# A minibinder against a mycobacterial MmpS protein

The surface covered by this 86-residue minibinder consists of β-strands and adjoining loops of an MmpS family transport accessory protein from Mycolicibacterium goodii. The strands display tryptophan, valine and leucine among charged side chains, and one loop contains a pair of glycines.

Target sequence: MVAYKLYANRDWTVTFEVTGTGTSATIRYWAAEDGGNIFRDDSAALPWAREITLSGSQNAFVLDAFPATEDDTVTCSATVNGQVIVTKTASPGKQVVCLGVNPDARK

Starting binder sequence: VDDDEEFLIVVYIYDKDGDIEVEDATLKNGESTELDTELDGLDITIEAEIKDGIATVTVTTSDGTLTKTAVANPDNNEIGFAFFLN

Co-folded model of the target and the binder:
Amino acid sequence: MVAYKLYANRDWTVTFEVTGTGTSATIRYWAAEDGGNIFRDDSAALPWAREITLSGSQNAFVLDAFPATEDDTVTCSATVNGQVIVTKTASPGKQVVCLGVNPDARK
Amino acid sequence: VDDDEEFLIVVYIYDKDGDIEVEDATLKNGESTELDTELDGLDITIEAEIKDGIATVTVTTSDGTLTKTAVANPDNNEIGFAFFLN
């Protein structure tokens, strides 16, 4: 019981997905820490997915995607603990941004 | 930091409803810029500068001003900031 209750602010995982009408997109993600390092892939193949582990001190994430052409659309989503936290689809040619917080973060 | 090193400053602004805006700018040490945007009808002014190797981002709305800083590290030339608007 105690270990179960004490996992708030432990390391947590986020599953990122990006899909779209094109074959590739520019994808960025980071832990939403001020001055933090942003991962970037300028030509990620779609569909794209990645599971990342964030520390308990990292309370939020950002995932964004920019389509390769002005006619393509992109959709981002993020899943934590088997639940979709955020999903968004941008207009053609526009960047999409998914931001979310650790649903288990201590309040 | 080298004065010729370019840094991409990426600013994410979000609210309690999950609406989000992103703006970015490329700056060298000693440069600054102002970006104007809006989120769900709220006008937002973003000021970003790098001075003496420190990146500073200031977000101003009708509700006030928020400021954050970070070291402009040459090993990480894409620097993110996230601001929550209540």

All structures and binding outcomes described here came from computation, not from experiment.

In the starting model, the binder's first two strands met a hydrophobic patch formed by target W30, V62, V97 and L99, while its last strand ran beside the target loop around G35. Each candidate was made from, and compared with, the best design so far, called the reference.

## 1. Position 76

With N76->H, predicted affinity rose. Histidine lay against target N37, as the asparagine in this binder loop had, but neighbouring contacts rearranged. Binder T69 and E78 gained backbone hydrogen bonds to target G35 and I38, respectively, and binder A70 settled against G35. The salt bridges from binder D24 to target R28 and from binder K68 to target D34 were lost, as was the contact of binder I79 with G35. Better backbone pairing may have outweighed these losses. This candidate became the reference.

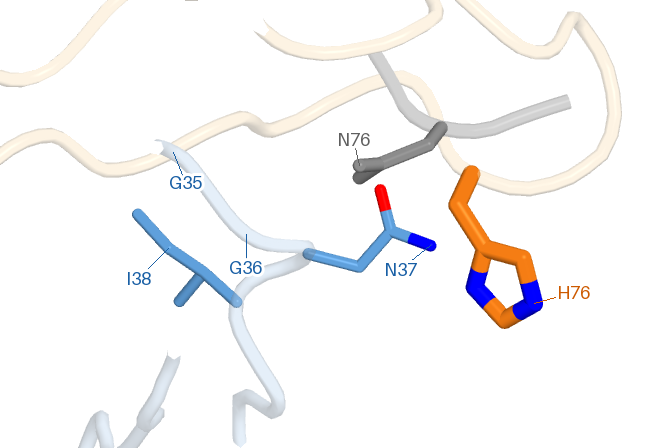
N76->H beside target G35, G36, N37 and I38, with the old side chain gray, the new one orange and target residues blue. Each close-up shows one of several predicted models, with close polar atoms joined by dashes; the text goes by what most predictions agree on, which may be fewer bonds.

## 2. Position 14

Y14->E was predicted to strengthen binding. The tyrosine, in the binder's first strand, had rested on target L99, whereas glutamate only grazed it. The aromatic ring was evidently dispensable, although reduced contact does not explain the gain. The change was carried forward.

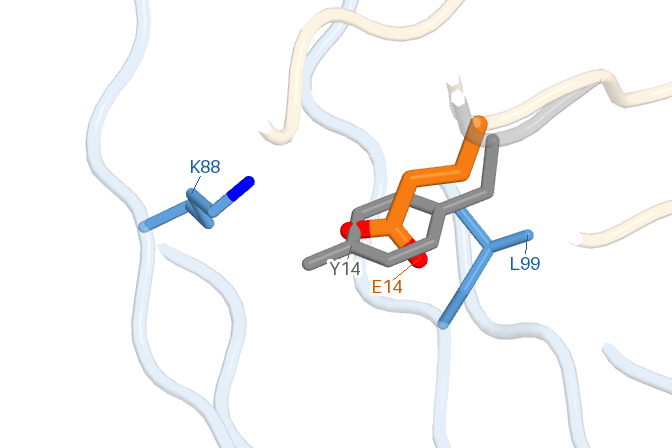
Y14->E with target K88 and L99.

## 3. Positions 78 and 80

E78->K + G80->A ranked much lower, and the complex could not be modelled reliably. In the reference, binder E78 paired its backbone with target I38 and formed a salt bridge with target R40, while binder G80 paired with target G36. Lysine could repel the arginine, and alanine could crowd the closely paired backbones, but their effects were not separated. Both were discarded.

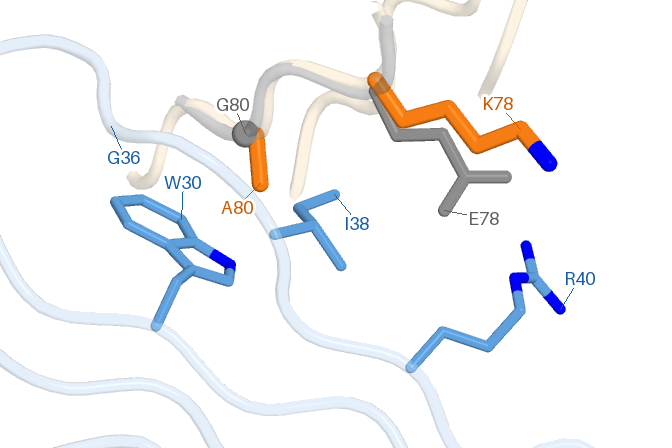
E78->K + G80->A laid onto the reference pose, with target W30, G36, I38 and R40.

## 4. Position 80

Predicted affinity fell steeply with G80->V, and the change was dropped. Again no dependable binding arrangement emerged. Glycine's lack of a side chain probably let the binder's last strand approach closely enough to hydrogen-bond with target G36. Both candidates that added bulk here fitted that reading.

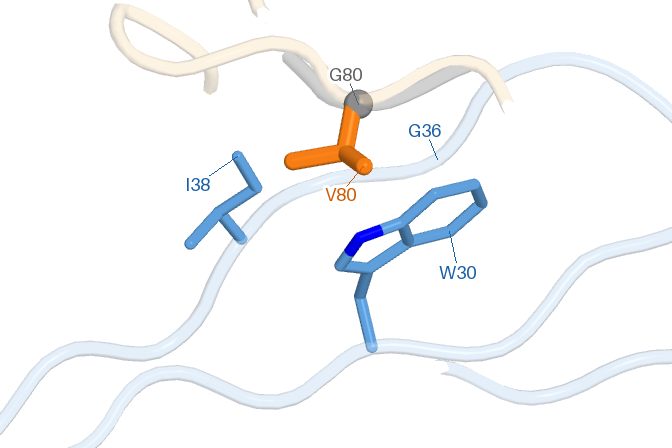
G80->V laid onto the reference pose, with target W30, G36 and I38.

## 5. Positions 24 and 33

D24->E + T33->V ranked higher. Binder D24, in the second strand, had been left without a steady partner, and glutamate restored the salt bridge to target R28. Its extra methylene plausibly supplied the necessary reach. Binder position 33 made no lasting target contact with either residue, but neither change was tested alone. Both entered the reference.

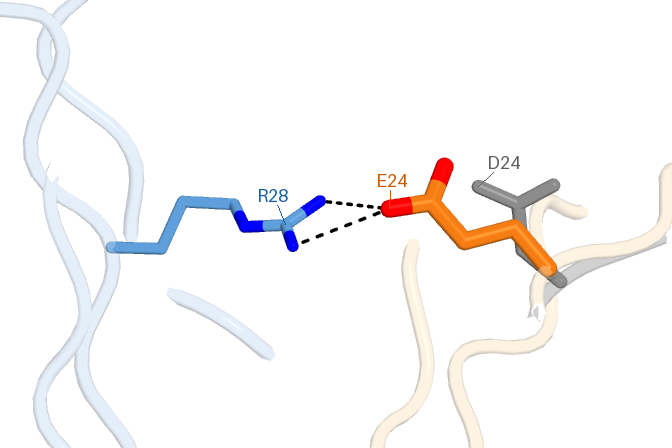
D24->E with target R28.

## 6. Position 4

D4->S left predicted binding essentially unchanged. Neither aspartate nor serine, in a loop near the binder's amino terminus, engaged the target consistently, so the charge appeared to matter little. The reference kept D4.

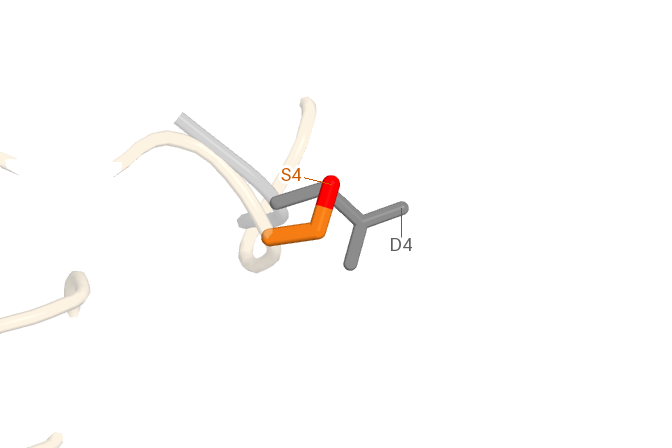
D4->S, with no target residue near enough to be drawn.

## 7. Position 68

K68->L was predicted to weaken binding severely. Lysine, in the binder's sixth strand, had lain against target D34, while leucine left that residue and merely brushed target A3. Even without a steady salt bridge, a flexible, positive side chain probably suited this acidic loop better than a hydrocarbon did. Lysine was retained.

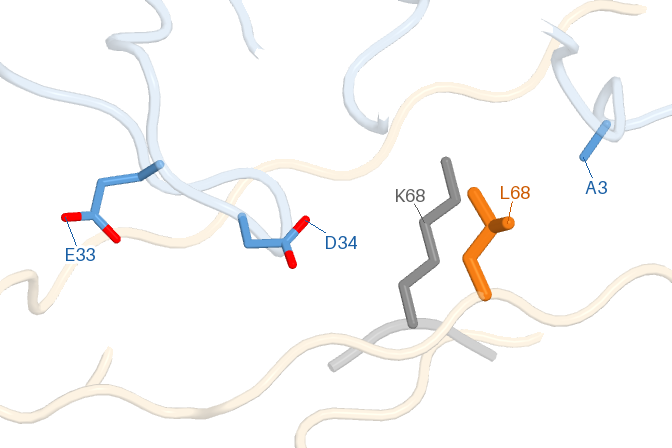
K68->L with target A3, E33 and D34.

## 8. Positions 4 and 13

D4->S + I13->V ranked about level with the reference. Neither binder position had a persistent target contact before or after. Although residue 13 shared the first strand with interface residues, removing one of its carbons appeared to be tolerated. Neither change was adopted.

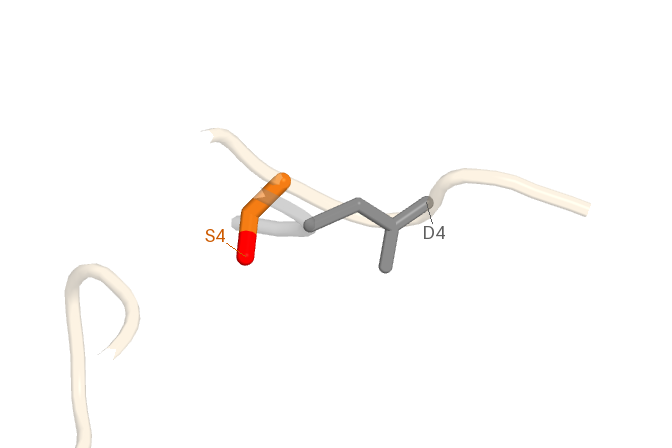
D4->S in the candidate also carrying I13->V, with no target residue near enough to be drawn.

## 9. Position 12

With Y12->F, predicted affinity fell sharply. Tyrosine, in the binder's first strand, had nestled among target W30, V62 and V97 and hydrogen-bonded to target D64. Phenylalanine kept those hydrophobic neighbours and reached target L99, but it lost D64 and the binder shifted. The missing hydroxyl had probably helped to fix the ring's position. The reference stood.

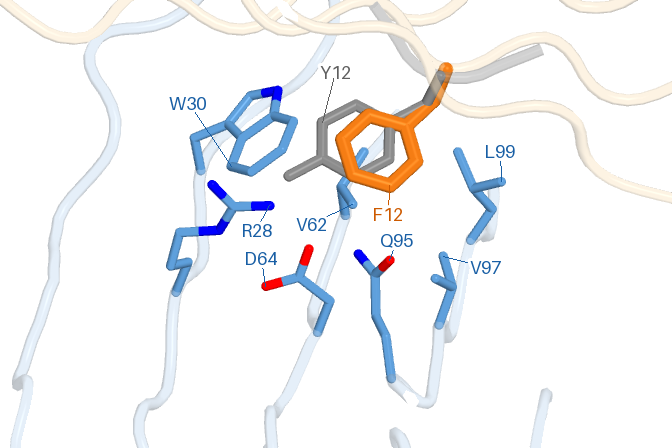
Y12->F with target R28, W30, V62, D64, Q95, V97 and L99.

## 10. Position 10

V10->M ranked far lower and was set aside. Valine, in the binder's first strand, touched target I38, and the longer methionine extended to target R28 as well. Meanwhile binder E24 lost its salt bridge to R28, and binder Y12 no longer sat snugly against target D64. The added bulk seemed to disturb more useful interactions than it supplied.

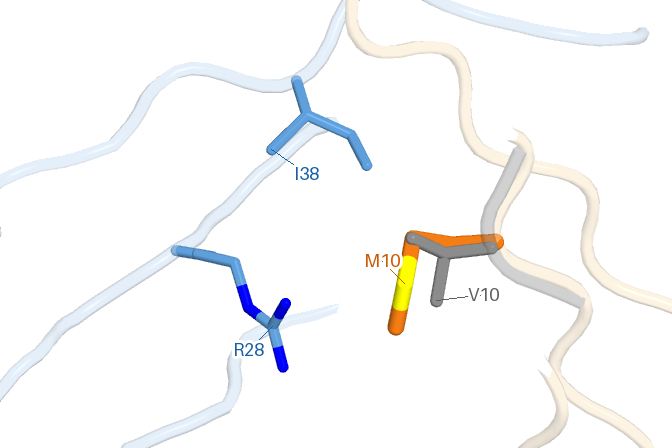
V10->M with target R28 and I38.

## 11. Position 79

I79->H was predicted to weaken binding greatly. Isoleucine, in the binder's last strand, had only skimmed target G36 and I38, and histidine skimmed I38 alone. Elsewhere, binder T69 lost its backbone bond to target G35, and binder I20 parted from target L99. These losses suggested that isoleucine supported the binder's shape more than it bound the target directly. It stayed in place.

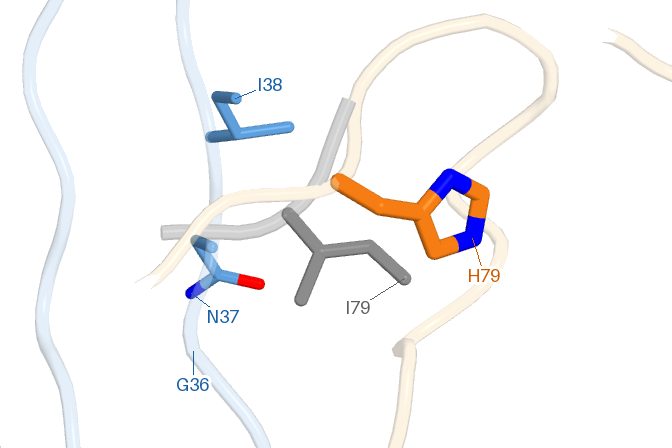
I79->H with target G36, N37 and I38.

## 12. Positions 44, 69 and 73

Predicted affinity fell with I44->L + T69->E + N73->D. Binder E69 preserved threonine's backbone pairing with target G35 and added a backbone-mediated hydrogen bond to target D34. Binder positions 44 and 73 remained without steady target contacts. Extra negative charge near an acidic loop may have been unfavorable, but no single change could be blamed. None was kept.

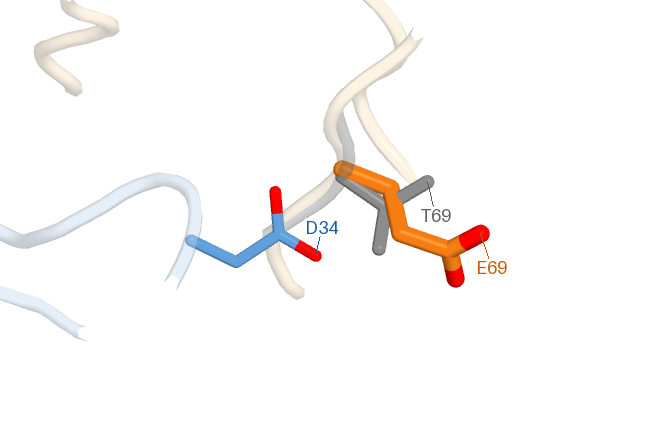
T69->E with target D34.

## 13. Positions 57 and 63

V57->A + D63->K ranked well below the reference and was not pursued. Neither binder position, one in the fifth strand and one in a loop, held a target contact before or after, so the contacts did not explain this large loss. An effect on the binder's own fold was possible.

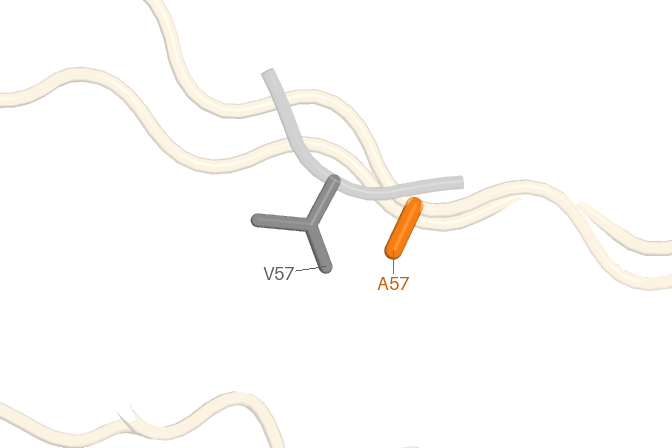
V57->A with the old binder laid onto the new pose and no target residue near enough to be drawn.

## 14. Positions 34, 37 and 72

E34->R + T37->V + A72->L was predicted to strengthen binding. None of these binder positions, two in the third strand and one in a loop, made steady target contact in either form. Binder I79, however, regained its contact with target G35. The benefit was presumably indirect and could not be assigned to one change. All three passed into the reference.

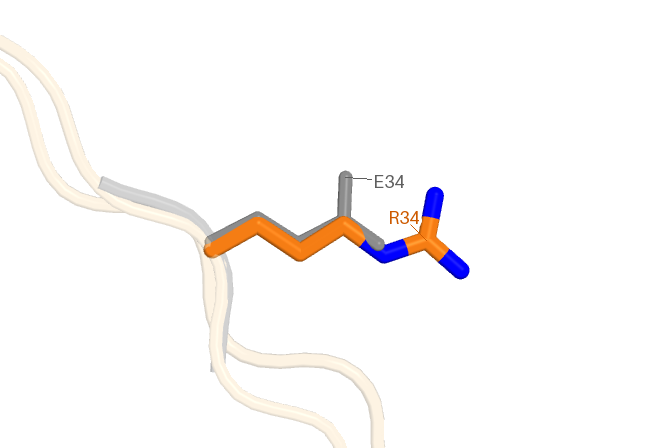
E34->R, with no target residue near enough to be drawn.

## 15. Position 12

Y12->R caused a large fall in predicted affinity. Arginine formed a salt bridge with target D64 and still touched target W30 and V97, but it lost target V62 and brought positive charge close to target R28. Around W30, binder V10 gained a contact and binder G80 a hydrogen bond, while binder A82 lost contact. Engaging D64 was apparently insufficient with a poorer fit and a like charge nearby. Tyrosine was kept.

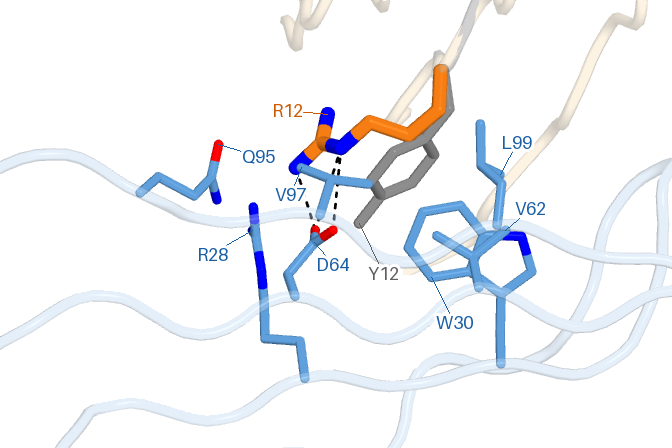
Y12->R with target R28, W30, V62, D64, Q95, V97 and L99.

## 16. Positions 10 and 24

V10->M + E24->R ranked much lower. Methionine again reached target R28 as well as I38, and binder R24 replaced the salt bridge to R28 with a like-charge encounter. Binder E78 bridged to R28 instead and leaned on target R40, while binder I79 moved from target G35 to N37. Repulsion plausibly contributed, but methionine alone had already been very costly in the predictions. Both changes were discarded.

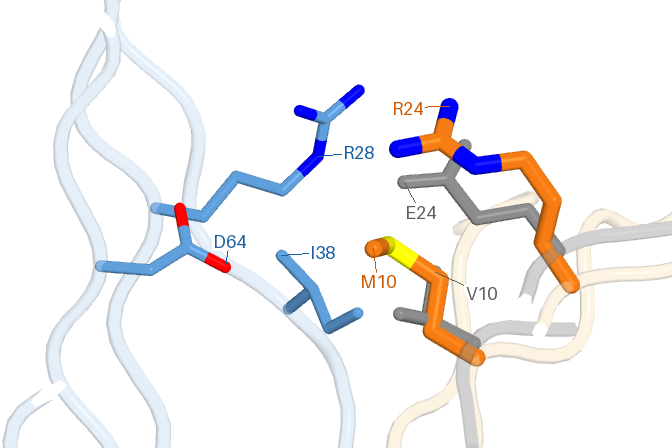
V10->M + E24->R with target R28, I38 and D64.

## 17. Position 12

Y12->I was predicted to weaken binding and was not adopted. Isoleucine kept target W30 and V97 but reached neither V62 nor D64. The contacts around W30 rearranged as they had with arginine, and binder I79 gained target N37. The loss was smaller than with phenylalanine or arginine, a difference the contacts did not clearly explain. None of these replacements matched tyrosine's combination of ring and hydroxyl.

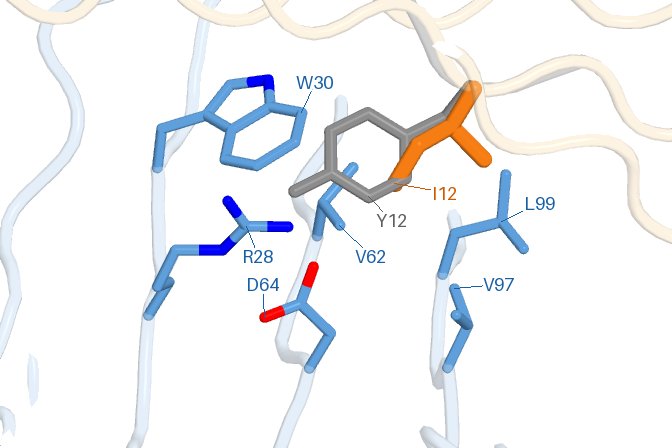
Y12->I with target R28, W30, V62, D64, V97 and L99.

## 18. Position 81

With F81->H, predicted affinity fell markedly. Both rings, in the binder's last strand, lay against target G35, so the contacts left the result unexplained. The smaller, more polar histidine may have supported the strand less well. Phenylalanine was retained.

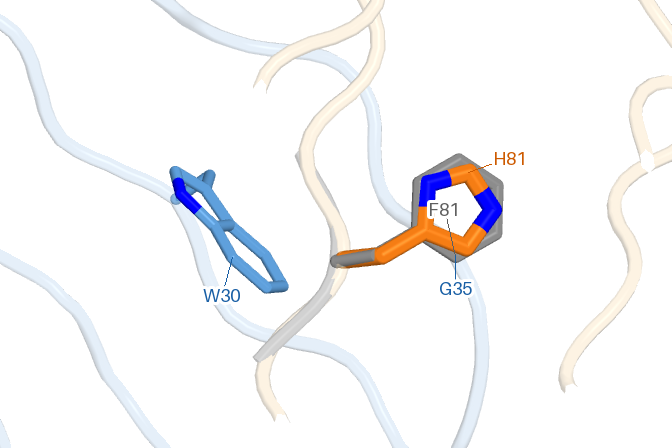
F81->H with target W30 and G35.

## The resulting design

Candidate 14 was the best overall, ranking far above the start with a confidently predicted interface. It carried Y14->E + D24->E + T33->V + E34->R + T37->V + A72->L + N76->H.

Final binder sequence: VDDDEEFLIVVYIEDKDGDIEVEEATLKNGESVRLDVELDGLDITIEAEIKDGIATVTVTTSDGTLTKTAVLNPDHNEIGFAFFLN

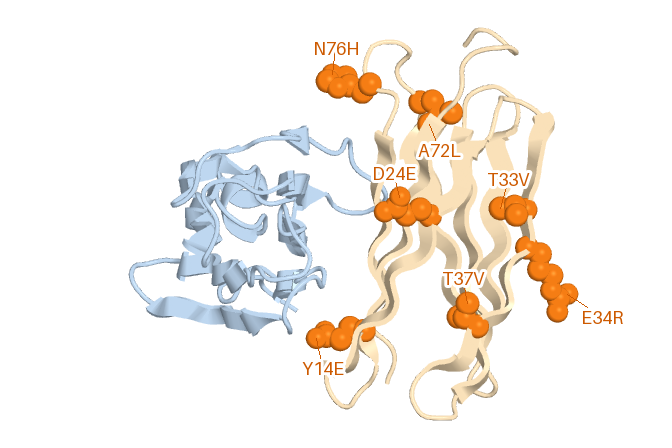
The final complex, with the target pale blue, the binder pale orange and side chains differing from the start shown as orange spheres.

## What the predictions favored

At the hydrophobic patch, the predictions favored tyrosine at binder position 12, with its ring among target W30, V62 and V97 and its hydroxyl at D64. Beside it they favored compact valine at binder 10, against target I38, and glutamate at binder 24, facing target R28. Glutamate was preferred to tyrosine at binder 14, which touched target L99 in the final model. Binder I20, A82 and F84 completed the hydrophobic contact but were never varied.

Along the target's loop, the modelled interface rested on backbone pairing of binder T69, E78 and G80 with target G35, I38 and G36, respectively. The favored binder residues were glycine at 80, lysine at 68 near target D34, histidine at 76 beside target N37, and hydrophobic I79 and F81. Binder E78 also complemented target R40, though it was never changed alone.

The predictions argued against added bulk at binder 10 or 80, loss of the tyrosine hydroxyl at 12, leucine at 68, histidine at 79 or 81, and probably positive charge facing target R28 or R40. Positions without target contacts could not be assumed free, since changes there raised, lowered or preserved predicted affinity.